Designing a minibinder against Myxococcus xanthus uracil phosphoribosyltransferase

One tyrosine stands out on this face of Myxococcus xanthus uracil phosphoribosyltransferase: it sits on a strand, and the first two helices of an 82-residue minibinder both rest against it.

Target sequence: MEFPNCTVVDHPLVKHKLTQMRRVETSTASFRALLQEISLLLAYEALRDLKVREEDIQTPMARTVAPVLDGKKLVLVAIMRAGQGILDGMLQLVPSARVGHIGLYRDPETLSPVEYYYRVPGQLADRDVVVCDPMLATGNSAVAALQRLKKSKPGSLRFVCLLACPEGLTNLREHHPDVHVYTAAIDERLDEHGYILPGLGDAGDRLFGTK

Starting binder: SRKKLLDIAFDLIIELYEISGDYKYLNKIDELVKEGFTVKDPKKFVENLIKKLEEIVKKLPPEKRKEARKLIEKTKKEVEKQ

Backbone model:
Amino acid sequence: MEFPNCTVVDHPLVKHKLTQMRRVETSTASFRALLQEISLLLAYEALRDLKVREEDIQTPMARTVAPVLDGKKLVLVAIMRAGQGILDGMLQLVPSARVGHIGLYRDPETLSPVEYYYRVPGQLADRDVVVCDPMLATGNSAVAALQRLKKSKPGSLRFVCLLACPEGLTNLREHHPDVHVYTAAIDERLDEHGYILPGLGDAGDRLFGTK
Amino acid sequence: SRKKLLDIAFDLIIELYEISGDYKYLNKIDELVKEGFTVKDPKKFVENLIKKLEEIVKKLPPEKRKEARKLIEKTKKEVEKQ
Repeated sequence: MEFPNCTVVDHPLVKHKLTQMRRVETSTASFRALLQEISLLLAYEALRDLKVREEDIQTPMARTVAPVLDGKKLVLVAIMRAGQGILDGMLQLVPSARVGHIGLYRDPETLSPVEYYYRVPGQLADRDVVVCDPMLATGNSAVAALQRLKKSKPGSLRFVCLLACPEGLTNLREHHPDVHVYTAAIDERLDEHGYILPGLGDAGDRLFGTK
Repeated sequence: SRKKLLDIAFDLIIELYEISGDYKYLNKIDELVKEGFTVKDPKKFVENLIKKLEEIVKKLPPEKRKEARKLIEKTKKEVEKQ
């Protein structure tokens, strides 16, 4: 394992769904549905260490003691625009989570990420925060988003993506070695234009039906 | 200011997406980014987004509608200051 800070979610259904998303013929509508489904499965694995507490409850049959999530509500942060697709899937699993958004674009001259939008819940201290983006390609957007969020001193910080590559994982490890990455696959490499190979194309374009 | 109006526009576009589920609103964000945040009349742009949000909010359950309308009125006041 070259990336101890990365977990590849090794489940037949995750593998199958990812393959369908890779197919060039998969429609926009199917791509959206598959992304939501696979994101739910990725969140299930990424959130295994959430704490629980015991609570007295009433079932239709009896009173009993049962576990509920402990502590402050989870915060899910999408890197715009494509990260919204993963965020929507995670909200199916944890509908009570709070939601944030970070908008970054690549400055064409400096090639550095530039923040154009930042809205997160105002109380991130001691909260579990999950940042999501379908592609961990160069890693530049993820590194910038994580750096920005660290200013609010979250209780924990982890990253969820659909696809990663060695270049992006190396970049994230160098700048944020404390942030664990959960992904459906680690692909071979980046091409000269910053796309993951073999990949699935531009996740944003596939989600939104744009060129 | 122009910066403030653009921040309001992004807030409204995301809210429109969250209520409607319509991806066209997220595409609008990408268009603004590609155009270098060049909007001819930012105040009118924001006012049109507010009108769209008001239309969608009318379709919400009554309890959610009340909360959304309070946010819309607060936003309108901020836009008038600009």

The structures, and every call on whether an edit strengthens, weakens or preserves binding, come from computation rather than measurement. Each mutant is made from and compared with the best binder so far, the parent sequence.

1. The edits are isoleucine 14 to lysine, leucine 26 to phenylalanine and valine 33 to tyrosine. On helix 1, Ile14 touches target His101 and Tyr117; on helix 2, Leu26 meets target Gln84 and Phe208, and Val33 meets Tyr105 and Tyr116. Relative to the parent sequence, the trio is predicted to strongly disfavor complex formation. No reliable pose emerges, perhaps because charge and bulk are forced into closely packed positions.

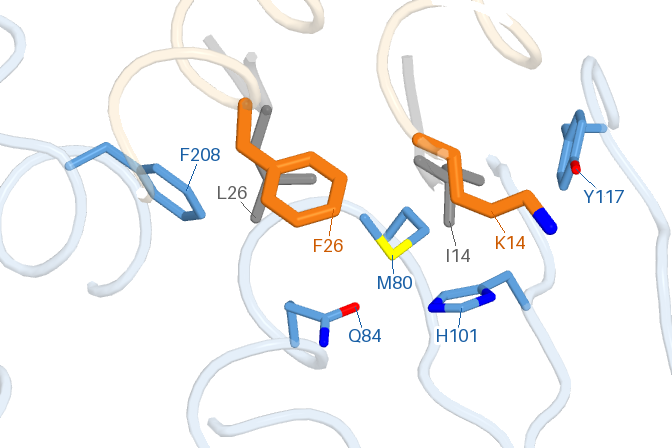
Leucine 26 to phenylalanine and isoleucine 14 to lysine, with old side chains gray, new ones orange, and target residues including His101, Tyr117 and Phe208 blue. Throughout, dashed lines are the polar contacts of just the one model drawn; a bond that most other predictions lack is treated as absent in the text.

2. This mutant takes phenylalanine 10 to lysine, tyrosine 23 to glutamine and asparagine 27 to arginine. Phe10 lies against target Tyr116 and Tyr117, and Tyr23 against target Arg32, Leu207 and Phe208; Asn27 touches Phe208 too and hydrogen-bonds to target Arg81. The computed binding verdict is very unfavorable. The binder cannot be placed with confidence, plausibly because two packing rings are gone and new positive charges face an arginine-rich site.

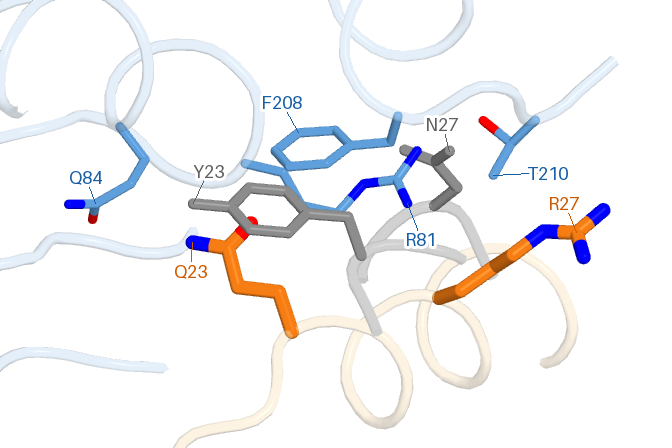
Tyrosine 23 to glutamine and asparagine 27 to arginine, with the old binder overlaid on the new pose beside target Arg81, Gln84 and Phe208.

3. Tyrosine 23 to phenylalanine, leucine 26 to asparagine and valine 33 to proline alter the helix 2 face that covers target Phe208, Gln84, Tyr105 and Tyr116. The modelled complex appears far less stable than the parent's. Phe23 finds no lasting contact, Asn26 hydrogen-bonds to the target's Phe208 backbone, and Pro33 keeps only Tyr116. Lost packing and a proline-strained helix may both contribute.

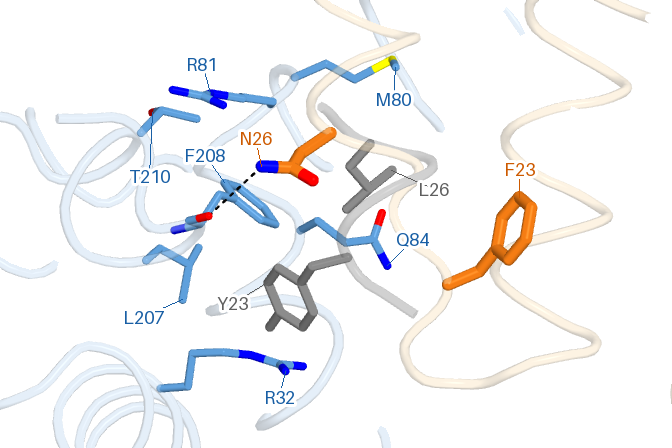
Leucine 26 to asparagine and tyrosine 23 to phenylalanine, with target Arg32, Gln84, Leu207 and Phe208.

4. Aspartate 30 to glutamine changes a contact with target Arg81, and valine 33 to leucine one with Tyr105 and Tyr116. The pair is predicted to be affinity-neutral, so the parent stays. Gln30 still meets Arg81, while Leu33 keeps only Tyr116. A new salt bridge from binder Asp7 to target Arg119 may help offset the lost packing.

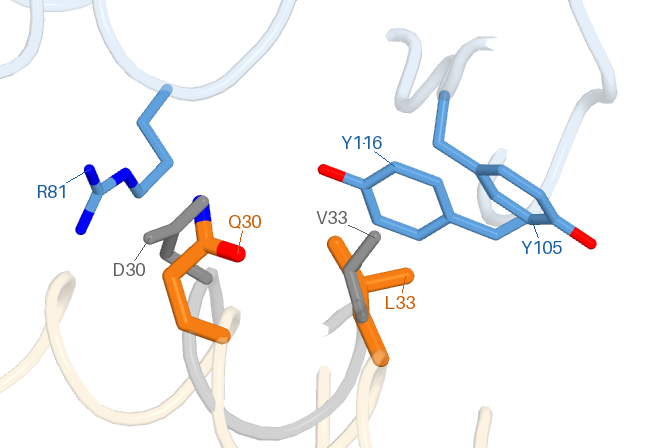
Valine 33 to leucine and aspartate 30 to glutamine, with target Arg81, Tyr105 and Tyr116.

5. Next come phenylalanine 10 to tryptophan and glutamate 18 to tryptophan. Phe10 rests on target Tyr116 and Tyr117, whereas Glu18 only grazes Val99 and His101. Computed binding comes out slightly weaker. Trp10 adds target Met80 and Trp18 leans on His101, but binder Ile14 loses Tyr117 and Asn27 loses both its partners, suggesting that the bulk displaces existing contacts.

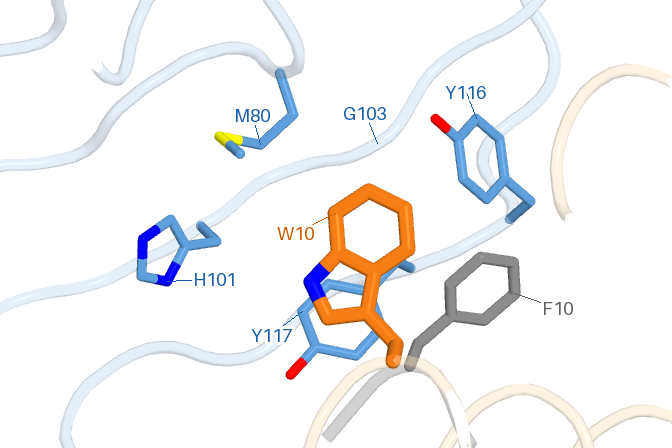
Phenylalanine 10 to tryptophan, with target Met80, His101, Tyr116 and Tyr117.

6. The edits are phenylalanine 10 to leucine, lysine 28 to tyrosine and phenylalanine 37 to methionine. Phe10 touches target Tyr116 and Tyr117, Phe37 touches Tyr105 and Tyr116, and Lys28 has no regular partner. With these made, binding is expected to improve, and this becomes the parent sequence. Leu10 and Met37 keep the same partners, Tyr28 stays unengaged, and binder Ile29 gains target Arg81. Flexible side chains may fit the tyrosines better, though no edit can be credited alone.

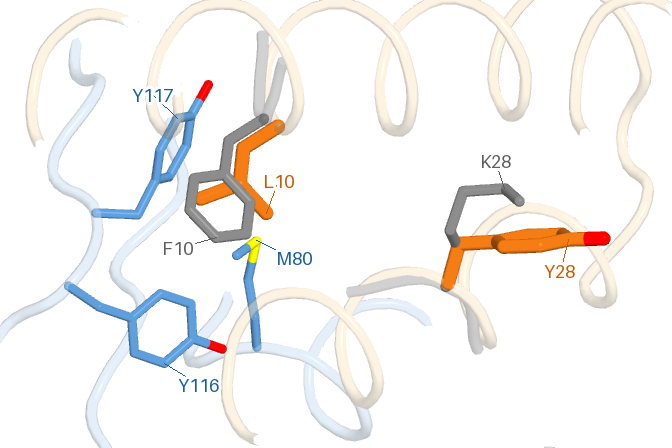
Phenylalanine 10 to leucine and lysine 28 to tyrosine, with target Met80, Tyr116 and Tyr117.

7. Leucine 10 to phenylalanine is paired with isoleucine 14 to leucine. Leu10 contacts target Tyr116 and Tyr117, and Ile14 contacts target Met80, His101 and Tyr117. In the model, the pair seems to disfavor complex formation. Phe10 reaches Met80 while Leu14 loses it, and binder Met37 leaves Tyr105. The two new side chains, a helical turn apart, may compete for room.

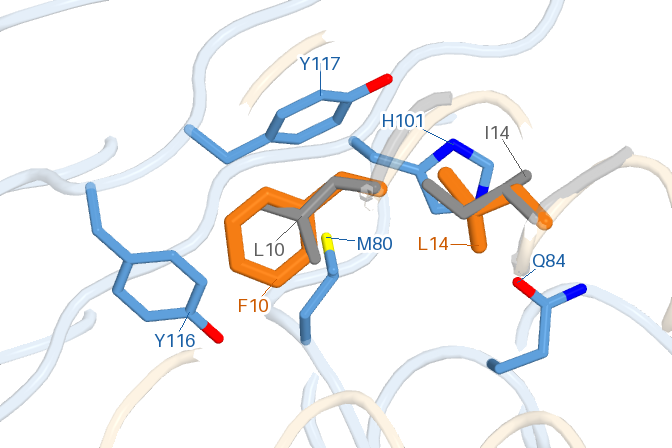
Isoleucine 14 to leucine and leucine 10 to phenylalanine, with target Met80, His101, Tyr116 and Tyr117.

8. Here the edits are tyrosine 17 to leucine and valine 33 to aspartate. Tyr17 lies against target Gln84 and hydrogen-bonds to Asp88, while Val33 sits on Tyr105 and Tyr116. The predicted verdict is strongly unfavorable, with no trustworthy pose. Leucine cannot supply that hydrogen bond, and aspartate probably pays to shed water beside aromatic rings.

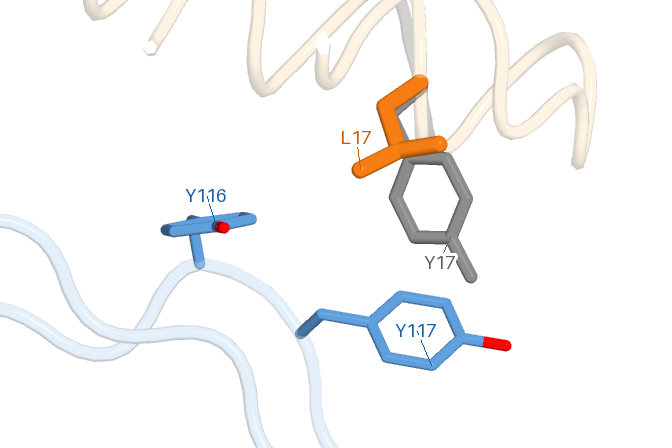
Tyrosine 17 to leucine, with the old binder overlaid on the new pose and target Tyr116 and Tyr117 drawn.

9. Tyrosine 23 to histidine and leucine 26 to tryptophan replace two neighbors of target Phe208. The modelled complex appears about as stable as the parent's, and neither edit is kept. His23 holds target Arg32 and Phe208 but not Leu207, while Trp26 adds target Met80 and Arg81. Binder Asn27 loses its contacts, so gains and losses may cancel.

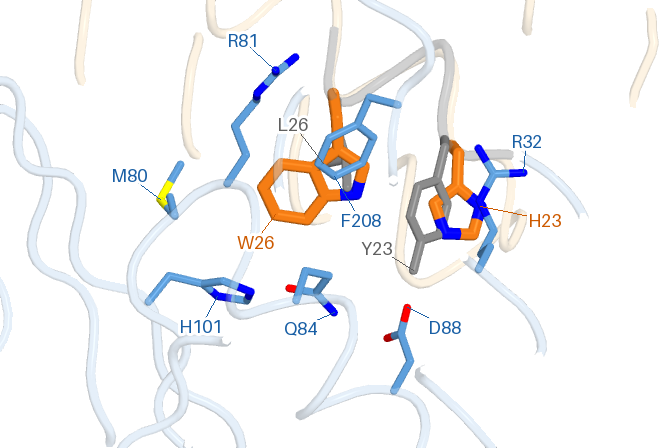
Tyrosine 23 to histidine and leucine 26 to tryptophan, with target Arg32, Met80, Arg81, Gln84 and Phe208.

10. Isoleucine 14 to leucine returns, with methionine 37 to phenylalanine. Ile14 meets target Met80, His101 and Tyr117, and Met37 meets Tyr105 and Tyr116. The mutant is computed to be affinity-neutral and is set aside. Both replacements keep those partners, which may explain the tie.

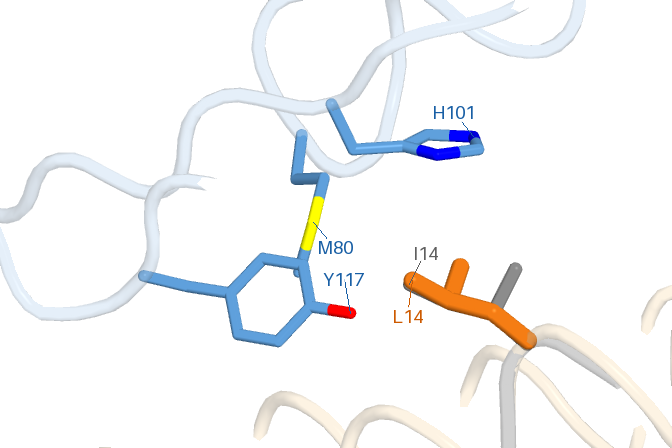
Isoleucine 14 to leucine, with target Met80, His101 and Tyr117.

11. This mutant combines leucine 10 to phenylalanine, isoleucine 29 to valine and glutamate 55 to lysine. Leu10 touches target Tyr116 and Tyr117, Ile29 touches target Met80, Arg81 and Tyr116, and Glu55 on helix 3 is off the interface. Predicted binding comes out about equal, leaving the parent in place. Contacts are unchanged, so Phe10 seems tolerable in this company.

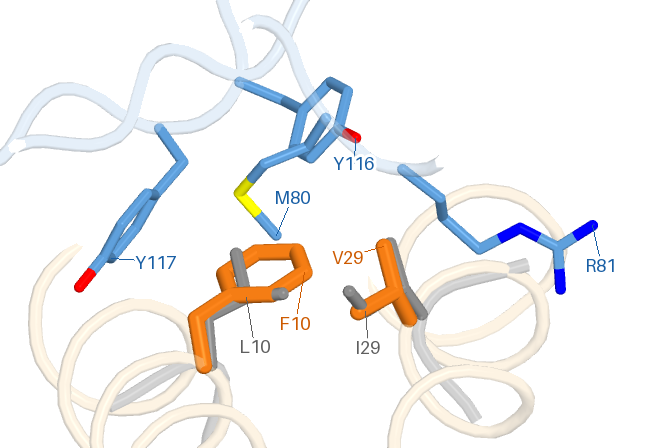
Isoleucine 29 to valine and leucine 10 to phenylalanine, with target Met80, Arg81, Tyr116 and Tyr117.

12. Leucine 10 to glutamate changes a contact with target Tyr116 and Tyr117, and tyrosine 23 to glutamine one with target Arg32, Leu207 and Phe208. By prediction, binding would be severely compromised. The model settles on no dependable arrangement, possibly because both aromatic patches lose a hydrophobic partner at once.

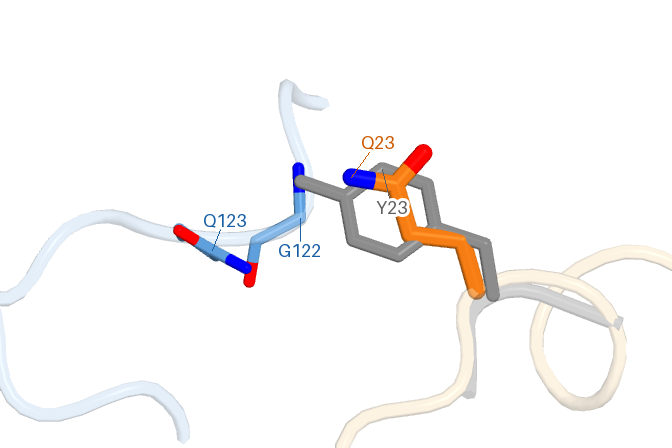
Tyrosine 23 to glutamine, with the old binder overlaid on the new pose and target Gly122 and Gln123 drawn.

13. The edits are aspartate 7 to phenylalanine and methionine 37 to valine. Asp7 just brushes target Tyr116 and Tyr117, while Met37 spans Tyr105 and Tyr116. Relative to the parent sequence, the pair is predicted to disfavor complex formation. Phe7 settles on Tyr117, but binder Val37 and Ile29 both lose Tyr116. Valine may be too short to bridge the two rings from here.

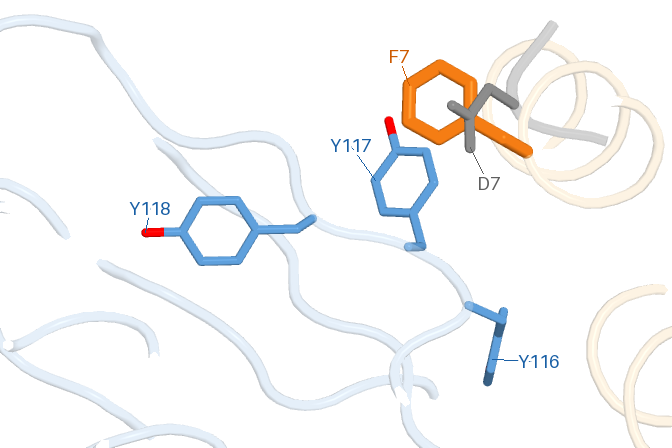
Aspartate 7 to phenylalanine, with target Tyr116, Tyr117 and Tyr118.

14. Isoleucine 14 to leucine now accompanies tyrosine 17 to histidine. Ile14 contacts target Met80, His101 and Tyr117, and Tyr17 contacts Gln84 and Asp88. The computed binding verdict is favorable, and both edits enter the parent sequence. Leu14 keeps all three partners, and His17 retains the Gln84 contact and the hydrogen bond to Asp88. The contacts do not explain the gain.

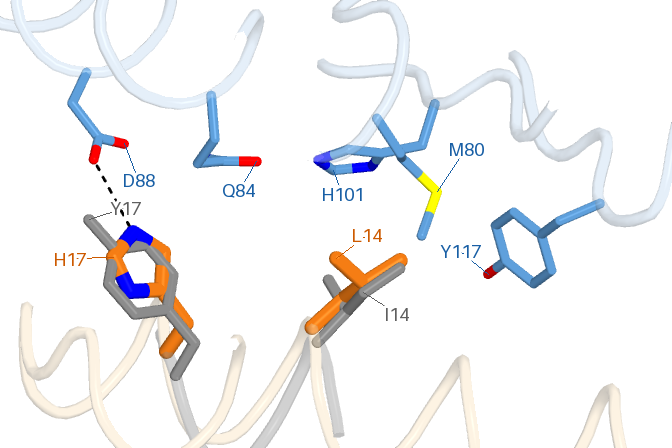
Isoleucine 14 to leucine and tyrosine 17 to histidine, with target Met80, Gln84, Asp88, His101 and Tyr117.

15. Isoleucine 29 to valine and leucine 32 to valine shorten two helix 2 side chains. Ile29 meets target Met80, Arg81 and Tyr116, while binder Leu32 has no persistent target contact. The modelled complex appears slightly more stable, and both edits are carried forward. Val29 keeps the same partners and Val32 gains none, leaving the cause unclear.

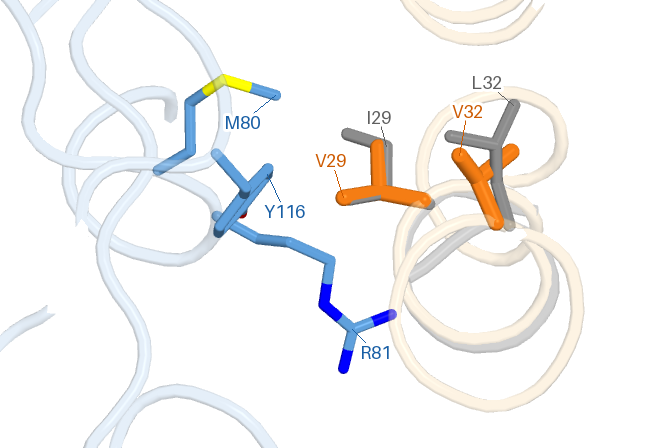
Isoleucine 29 to valine and leucine 32 to valine, with target Met80, Arg81 and Tyr116.

16. This mutant has lysine 4 to valine, valine 33 to proline and lysine 58 to alanine. Only Val33 consistently touches the target, at Tyr105 and Tyr116. The combination is predicted to reduce affinity and is dropped. Binder Pro33 and Met37 disengage, while Lys34 takes over both tyrosines and Glu35 forms a backbone hydrogen bond with Tyr105. Proline probably distorts this end of helix 2.

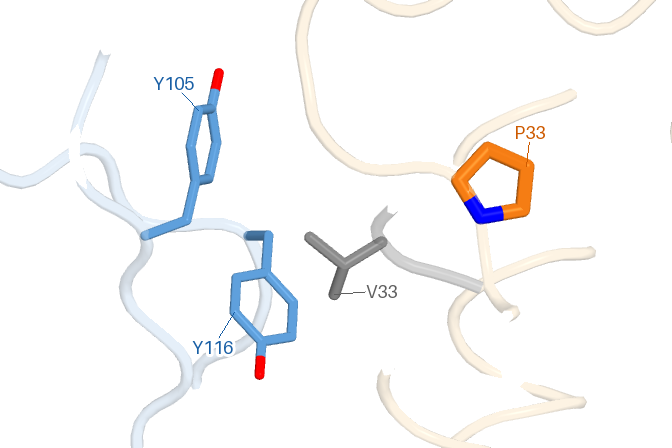
Valine 33 to proline, with target Tyr105 and Tyr116.

The best design is mutant 15, which is predicted to bind far better than the start and has a confidently modelled interface. It carries Leu10, Leu14, His17, Tyr28, Val29, Val32 and Met37.

Final binder: SRKKLLDIALDLILELHEISGDYKYLNYVDEVVKEGMTVKDPKKFVENLIKKLEEIVKKLPPEKRKEARKLIEKTKKEVEKQ

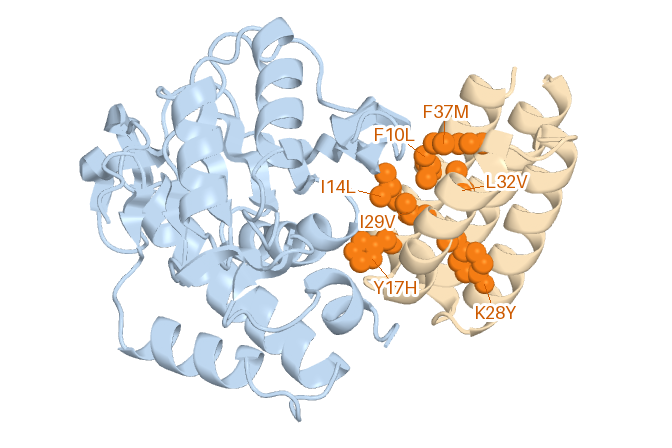
The final complex, with the target pale blue, the binder pale orange and side chains that differ from the start as orange spheres.

The predictions favor moderately sized hydrophobic side chains over the target's strands: binder Leu10, Leu14, Val29, Val33 and Met37 together cover Tyr116, Tyr117, Tyr105, His101 and the loop residue Met80. Binder Tyr23 and Leu26 cover a second patch around target Phe208. Polar groups answer the target's charges, with binder Asp11 pairing with Arg119, Asn27 and Asp30 with Arg81, and His17 and Tyr23 hydrogen-bonding to Asp88.

The predictions disfavor mutants with charge at binder positions 10, 14 or 33, glutamine at 23 or proline at 33, and those with added tryptophans show no net gain. Because every mutant combines edits, these single-position preferences remain inferences.